Side-chain swaps in a minibinder for a fish deoxynucleoside kinase domain

The target, a deoxynucleoside kinase domain-containing protein from Poeciliinae: MMYQDPQRWSYTFQTYSCVSRMRIQLQPPPARLLNAKETPVQVYERSVYSDRYVFALNMFELGCINATEWATYQDWHSLMVEQFGHRVALEGIIYLRGSPKICMERLKSRGRPEEEGVKLEYLETLHRQHEKWLVEKSTEIHIEKLTKIPVLQLDASLAFNRDPKVQELFIAKVSFRLFNLMAAVPM

The starting binder, 66 residues long: MFNIVIVLKIYPSSDGDGSEEQYRILARQILPILIEIYDDDDDDDDFASRVFDLRAGDFRRFVRRR

The two are predicted to dock like this:
Amino acid sequence: MMYQDPQRWSYTFQTYSCVSRMRIQLQPPPARLLNAKETPVQVYERSVYSDRYVFALNMFELGCINATEWATYQDWHSLMVEQFGHRVALEGIIYLRGSPKICMERLKSRGRPEEEGVKLEYLETLHRQHEKWLVEKSTEIHIEKLTKIPVLQLDASLAFNRDPKVQELFIAKVSFRLFNLMAAVPM
Amino acid sequence: MFNIVIVLKIYPSSDGDGSEEQYRILARQILPILIEIYDDDDDDDDFASRVFDLRAGDFRRFVRRR
């Protein structure tokens, strides 16, 4: 439905996607995690902030959501982030950075039918939004705390799934980032 | 198959962990999570969000179905 009529459904899809992700993040962690002697860490796949500043923003710039829908999305998203406060806050970002061509090659090689309509041009727009937000730091961010979150870039073109040298490199980078993050966490 | 943003939420610890070995253990637990997320990323499954609770030797996954 979304891929067949994006102007009709993009706002609905982006809103529902972000609300669903936010609902998961608002669930309390289990008590055994909070009672552990070692510092508890949760890892989330994707972010309610990338939902807004990459995917929804991209849809607005492509004309798939209109100015009224975009204003509504931003108002709702800002209200929820403000009201939920620390429950949706994050301390670090890992950016698995790949080129649009590599992403297209991966998408084609897995051959999922629902992905046949995805164009390299669309992947290029998504890549550009990630680069603006996480590398250039040029995206207009309306949440000041988000602008201060450290970003660790990991080169996804490297074979981190099978090359032990790459795996050890990634482990070392993540370990150092964790050291810096945990030294800064208030008690 | 897009560029992937993975976020870390860190909770206070009563023990004040500072060991380099402990951070390396956590990083070794995070690497397979990165691999799983990167290999299993599904654009049609945008309503799912996986959460991994980490401490040394203990983690789990949550998936919300659409």

At the site, the binder's first strand, residues 4 to 10, runs between two target strands, around V43 and I94. Its helix lies against the target helix bearing I171 and L178, and its second strand follows the target's V41 to E45. The structures and binding effects we discuss may be plausible, but all are computed and none is measured. Every swap is in the binder, and each design is compared with the parent, the best design so far.

Design 1. We begin with D17E, R50E and L54I. D17 grazes the target, R50 forms a salt bridge with target E45, and L54 touches target V41 and V43. Predicted binding is essentially unchanged. E50 faces a like charge but keeps its backbone hydrogen bond, as does I54, suggesting the salt bridge is dispensable.

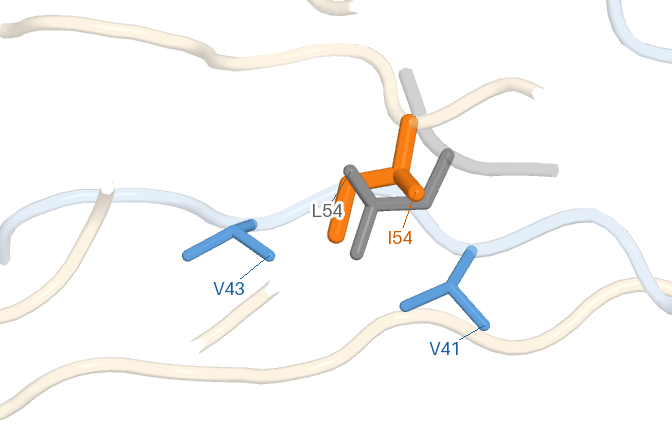
L54I beside target V41 and V43, with the old side chain gray, the new one orange and target residues blue. In every panel, a dashed line is a polar contact in that particular model; the text follows the consensus of the predictions, so the two can differ.

Design 2. Next come Y11L, S49D and L54I again. Y11 lies against target P29, L34 and P40 and hydrogen-bonds to Q42; S49 bonds to the backbone of target E45. The set is predicted to be neutral. L11 loses the Q42 bond while D49 gains salt bridges to target R21 and R46, so losses and gains may cancel.

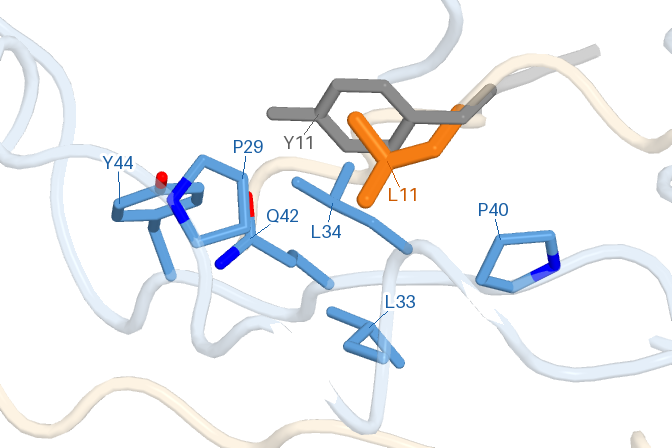
Y11L among target P29, L33, L34, P40 and Q42.

Design 3. M1S replaces a methionine touching target R106, L107 and R110, while L54P alters the leucine backbone-bonded to target V41. This design ranks level with the parent. The pose shifts, S1 makes little contact, and P54 meets target M59 and Y122. Neither original side chain seems essential.

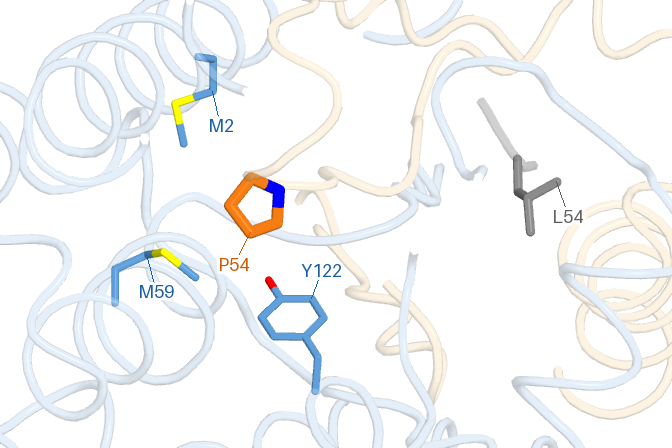
L54P near target M59 and Y122, with the old binder laid onto the new pose.

Design 4. L31F enlarges a residue resting against target Q167, F170 and I171, and F52I changes one lying on target V43. Predicted binding is weaker. F31 additionally reaches target F160, but binder R24 loses its salt bridge to target E168, and I52 moves its backbone bond from target V43 to V41. Either disturbance could be responsible.

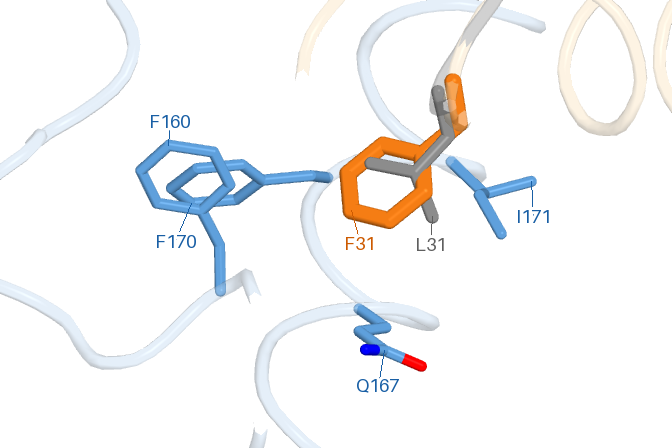
L31F with target F160, Q167, F170 and I171.

Design 5. Here we have D15S, I37L and A56S. The old residues respectively brush target K37, touch target E45 and backbone-bond to target E38. The ranking hardly moves. L37 keeps its contact and the serines only skim the target, so these positions probably tolerate modest changes.

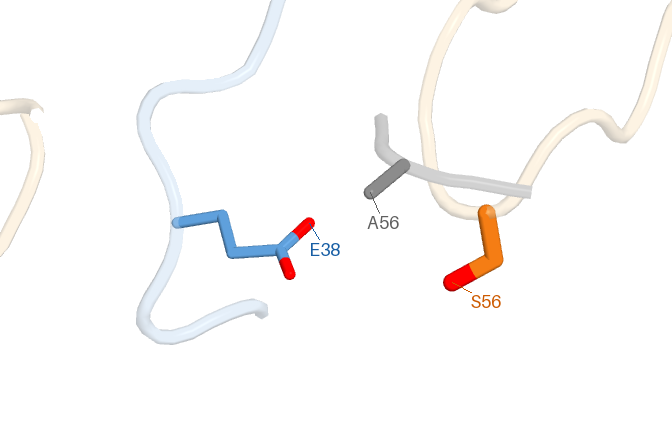
A56S next to target E38.

Design 6. M1D and I6E put acids in place of the methionine near target R106 and the isoleucine against target L96. Together they are predicted to be neutral. D1 makes little contact, while E6 touches target V43 and retains the backbone bond to I94. Preserved strand pairing may explain the tolerance.

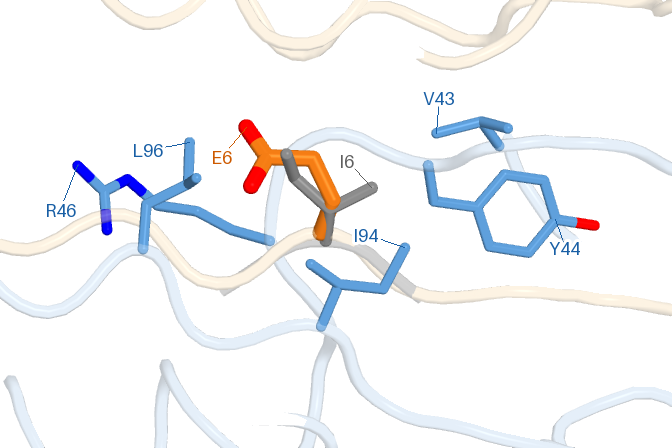
I6E among target V43, I94 and L96.

Design 7. Consider N3D, I6L and V7A. N3 hydrogen-bonds to target Y95 and H127, I6 touches target L96, and V7 touches target Y44 and L90. Predicted binding is stronger, and this becomes the parent. D3 keeps those bonds and sits against target H127, L6 meets target V43, and A7 preserves strand pairing. The strand may seat better, though we cannot credit any single swap.

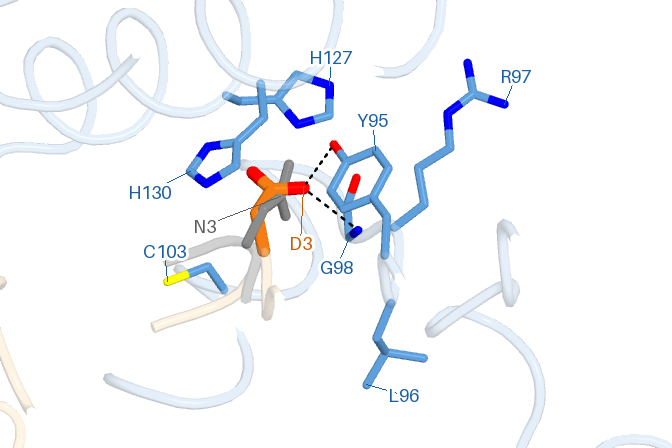
N3D with target Y95, G98, H127 and H130.

Design 8. Q22H changes a helix residue touching target E38, and L54P again replaces the leucine paired with target V41. The design ranks higher, so both swaps carry forward. H22 adds a hydrogen bond to the backbone of target T39, and P54 lies against target A36 and E38. Both may help secure this loop, although proline brought no net gain in design 3.

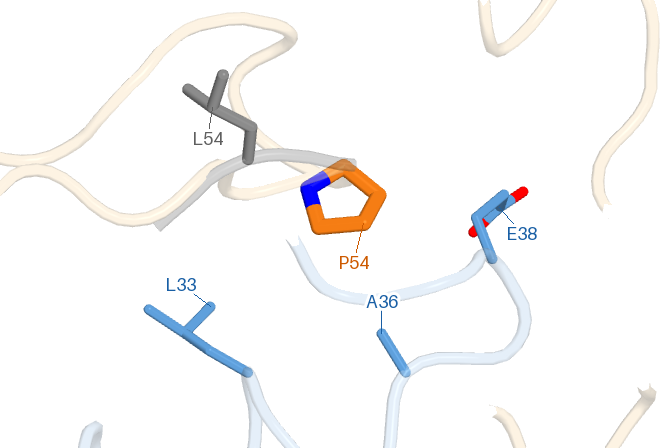
L54P near target A36 and E38, with the old binder laid onto the new pose.

Design 9. Now take L8N, Y38L and R64E. L8 nestles against target V43, G92 and I94, Y38 touches target R106 and F160, and R64 hydrogen-bonds to target Q27. These swaps are predicted to be strongly deleterious. No reliable pose emerges, so new contacts are unknown. Placing a polar amide in the greasy site of L8 is one plausible cause.

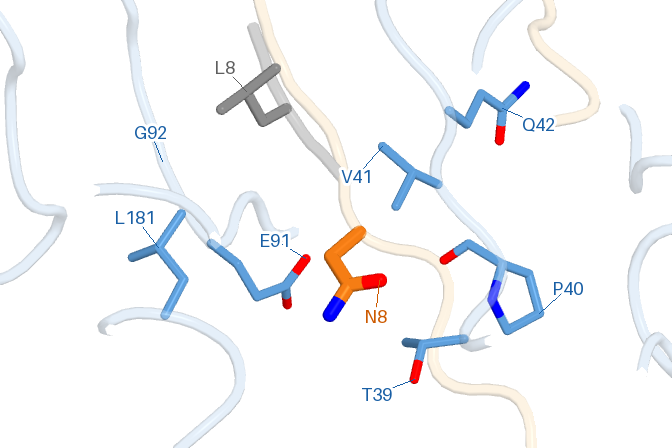
L8N near target V41, E91 and G92, with the variant laid onto the parent's pose.

Design 10. The swaps are K9I, L26M and P54E. K9 hydrogen-bonds to the backbone of target H86 and A89, L26 touches target V41 and L178, and P54 touches target A36 and E38. Predicted binding is much weaker. In a shifted pose, M26 keeps its partners, but I9 loses those bonds and E54 has no lasting contact. Losing lysine's charged tip may matter.

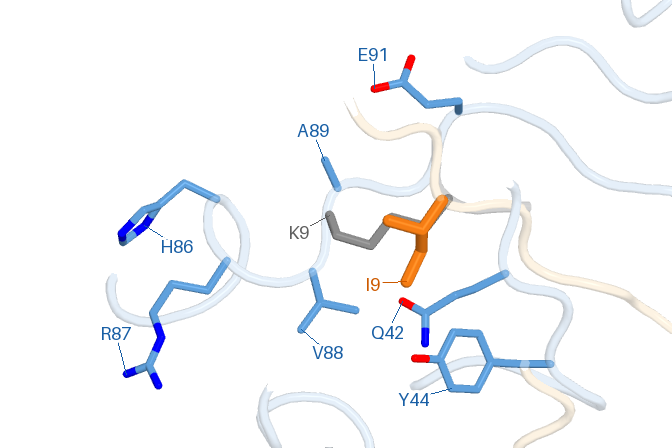
K9I with target Y44, H86, V88 and A89.

Design 11. M1S shortens the residue now touching target C103, and I10L reshapes one against target E91, L181 and M182. This design ranks lower. L10 additionally reaches target V41 and V185, but binder L6, A7 and Y11 lose contacts. Since M1S was tolerated in design 3, suspicion leans toward position 10.

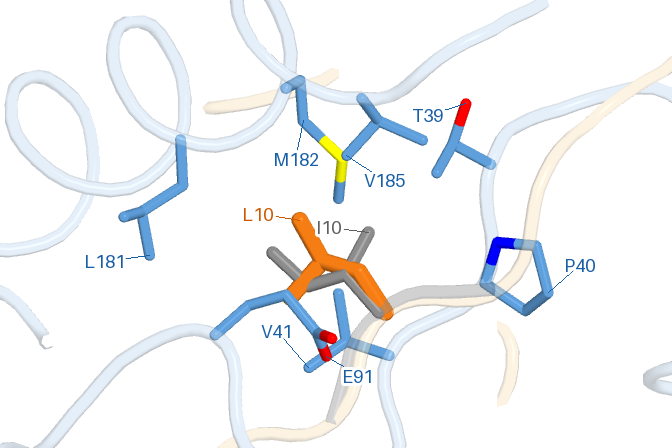
I10L among target V41, E91, L181, M182 and V185.

Design 12. We pair M1W, beside target C103, with L8I, at the site lined by target V43, G92 and I94. The ranking falls sharply. The pose shifts, W1 reaches target L123, and I8 trades target V43 for L178. Position 8 may need leucine's shape as well as its hydrophobicity, though the bulky tryptophan could contribute.

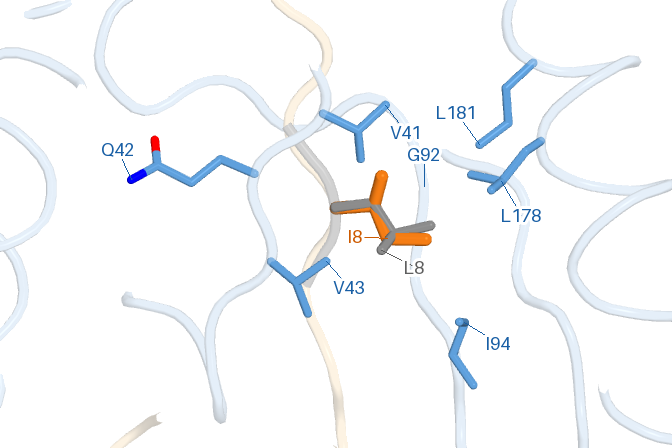
L8I among target V43, G92, I94 and L178.

Design 13. L6K changes the leucine against target V43 and I94, and H22S changes the histidine bonded to target T39. Predicted binding is far weaker, and the complex cannot be placed with confidence. Lysine may suit this hydrophobic spot poorly, but glutamate was tolerated in design 6, so charge alone is an incomplete explanation. Losing histidine may also count.

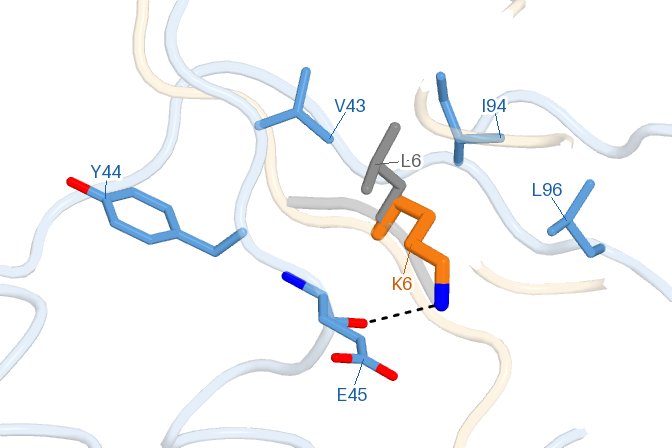
L6K near target V43, E45 and I94.

Design 14. A7L enlarges the alanine against target Y44 and L90, while D15N neutralizes an aspartate grazing target K37. The pair is predicted to be highly deleterious. N15 bonds to that lysine's backbone, L7 reaches target R46, S47 and I93, and the pose shifts. Crowding seems likely, since the smaller valine and alanine both fit at position 7.

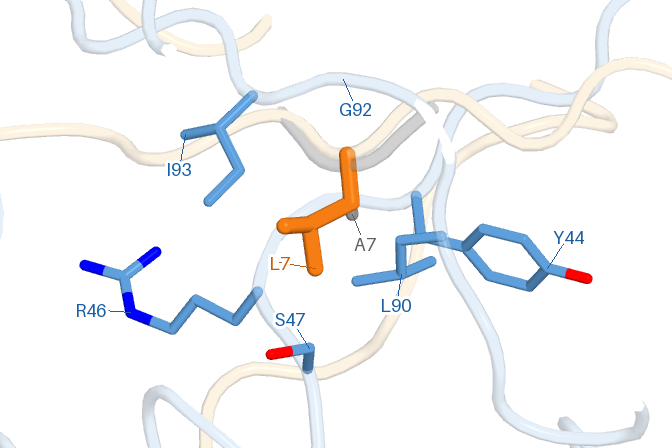
A7L with target Y44, R46, S47, L90 and I93.

Design 15. We turn to Y38F, S49T and F52L. Y38 touches target R106 and F160, S49 now hydrogen-bonds to target Q42, and F52 pairs with target V41. The design ranks far lower. F38 loses its hold on target R106, and T49 loses the Q42 bond, while L52 stays paired. The missing polar contacts may explain the drop.

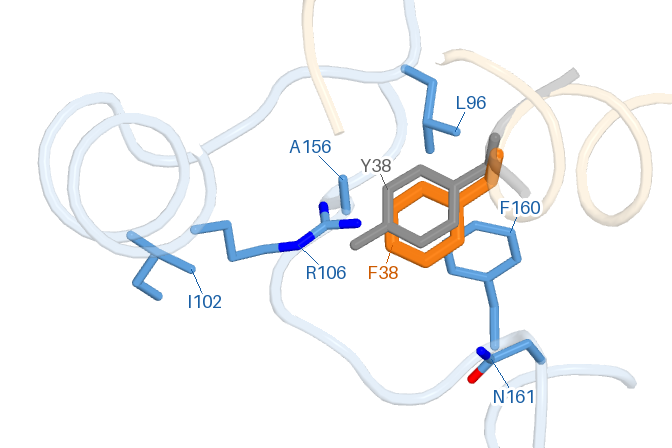
Y38F near target R106 and F160.

Design 16. G18N adds a side chain where there is no steady contact, and Y23I replaces a ring against target L178, F179 and M182. The combination is predicted to be beneficial and becomes the parent. N18 hydrogen-bonds to target T39, binder G16 and D17 gain backbone bonds to target K37, and I23 touches target S175, F179 and M182. A better anchored loop is a likely reason, though neither swap is tested alone.

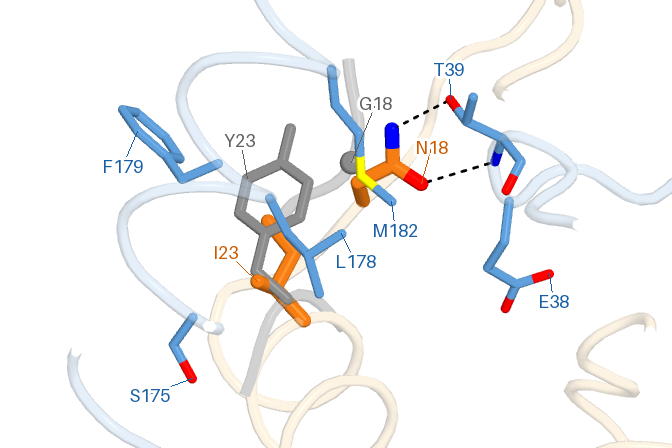
Y23I and G18N with target T39, S175, F179 and M182.

Design 17. F2G removes a ring contacting target P100, C103, L123 and H127, and S14V changes a serine brushing target M187. Predicted binding stays about the same. Neither new residue makes much contact. Binder M1 now reaches target Y122 and L123, and binder D40 forms a salt bridge with target R110, perhaps compensating.

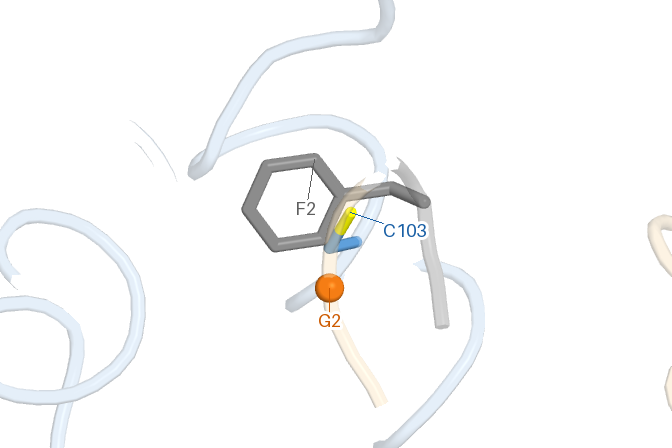
F2G near target C103, with the old binder laid onto the new pose.

Design 18. I10F enlarges the residue against target E91 and L181, and R66L replaces an arginine with no stable partner. Predicted binding is weaker. F10 adds contacts including target V41 and L178, and L66 pairs with target V41, but the pose shifts and binder G16 loses its bond to target K37. As in design 11, a wider reach at position 10 may unsettle the neighbors.

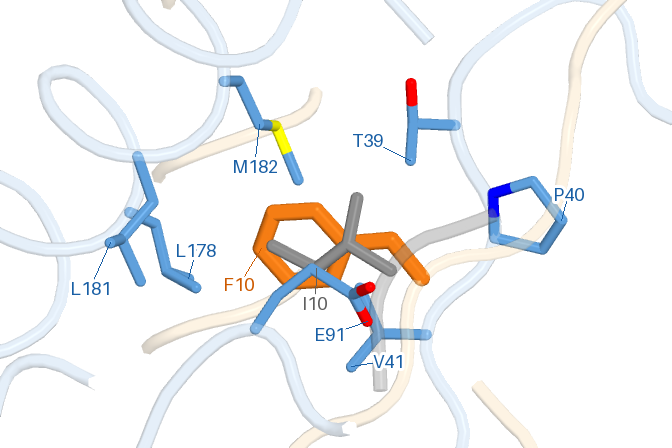
I10F among target T39, V41, E91, L178, L181 and M182.

The best overall is design 16, which carries N3D, I6L, V7A, G18N, Q22H, Y23I and L54P and ranks far above the start, with a confidently predicted interface.

Its sequence: MFDIVLALKIYPSSDGDNSEEHIRILARQILPILIEIYDDDDDDDDFASRVFDPRAGDFRRFVRRR

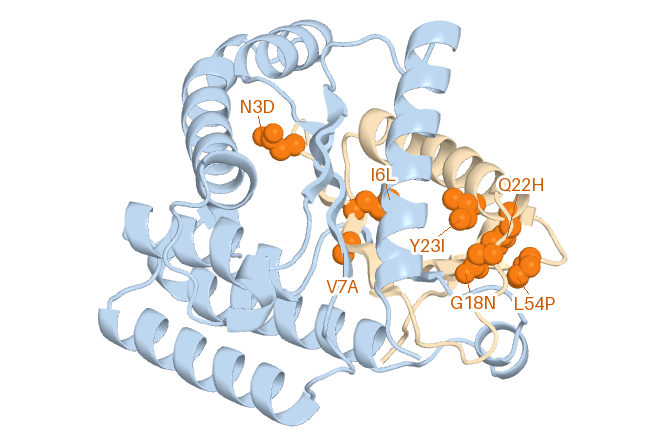
The final complex, with the target pale blue, the binder pale orange and side chains that differ from the start as orange spheres.

So what does this target want? Because the swaps come in groups, individual preferences remain inferences. Above all, the predictions favor a well-seated first strand, backbone-bonded to target strands on both sides. On the binder, that means leucine at 6 and 8 against target V43 and I94, a small residue at 7, lysine at 9 to reach the target backbone, and isoleucine at 10.

Around that strand, they favor hydrogen-bonding side chains at binder position 3, for target Y95 and H127, and at 18, for target T39. Histidine at 22 and proline at 54 sit against target E38. Aliphatic residues at binder positions 23 and 31 meet the target helix, with tyrosine at 38 beside target R106 and serine at 49 bonding to target Q42. Binder positions 1, 2, 14 and 56 appear more forgiving.

The predictions argue against bulk at binder positions 7 and 10, a polar or beta-branched residue at 8, lysine at 6, and giving up K9 or Y38. A side chain that touches more of the target is not favored when its neighbors lose their fit.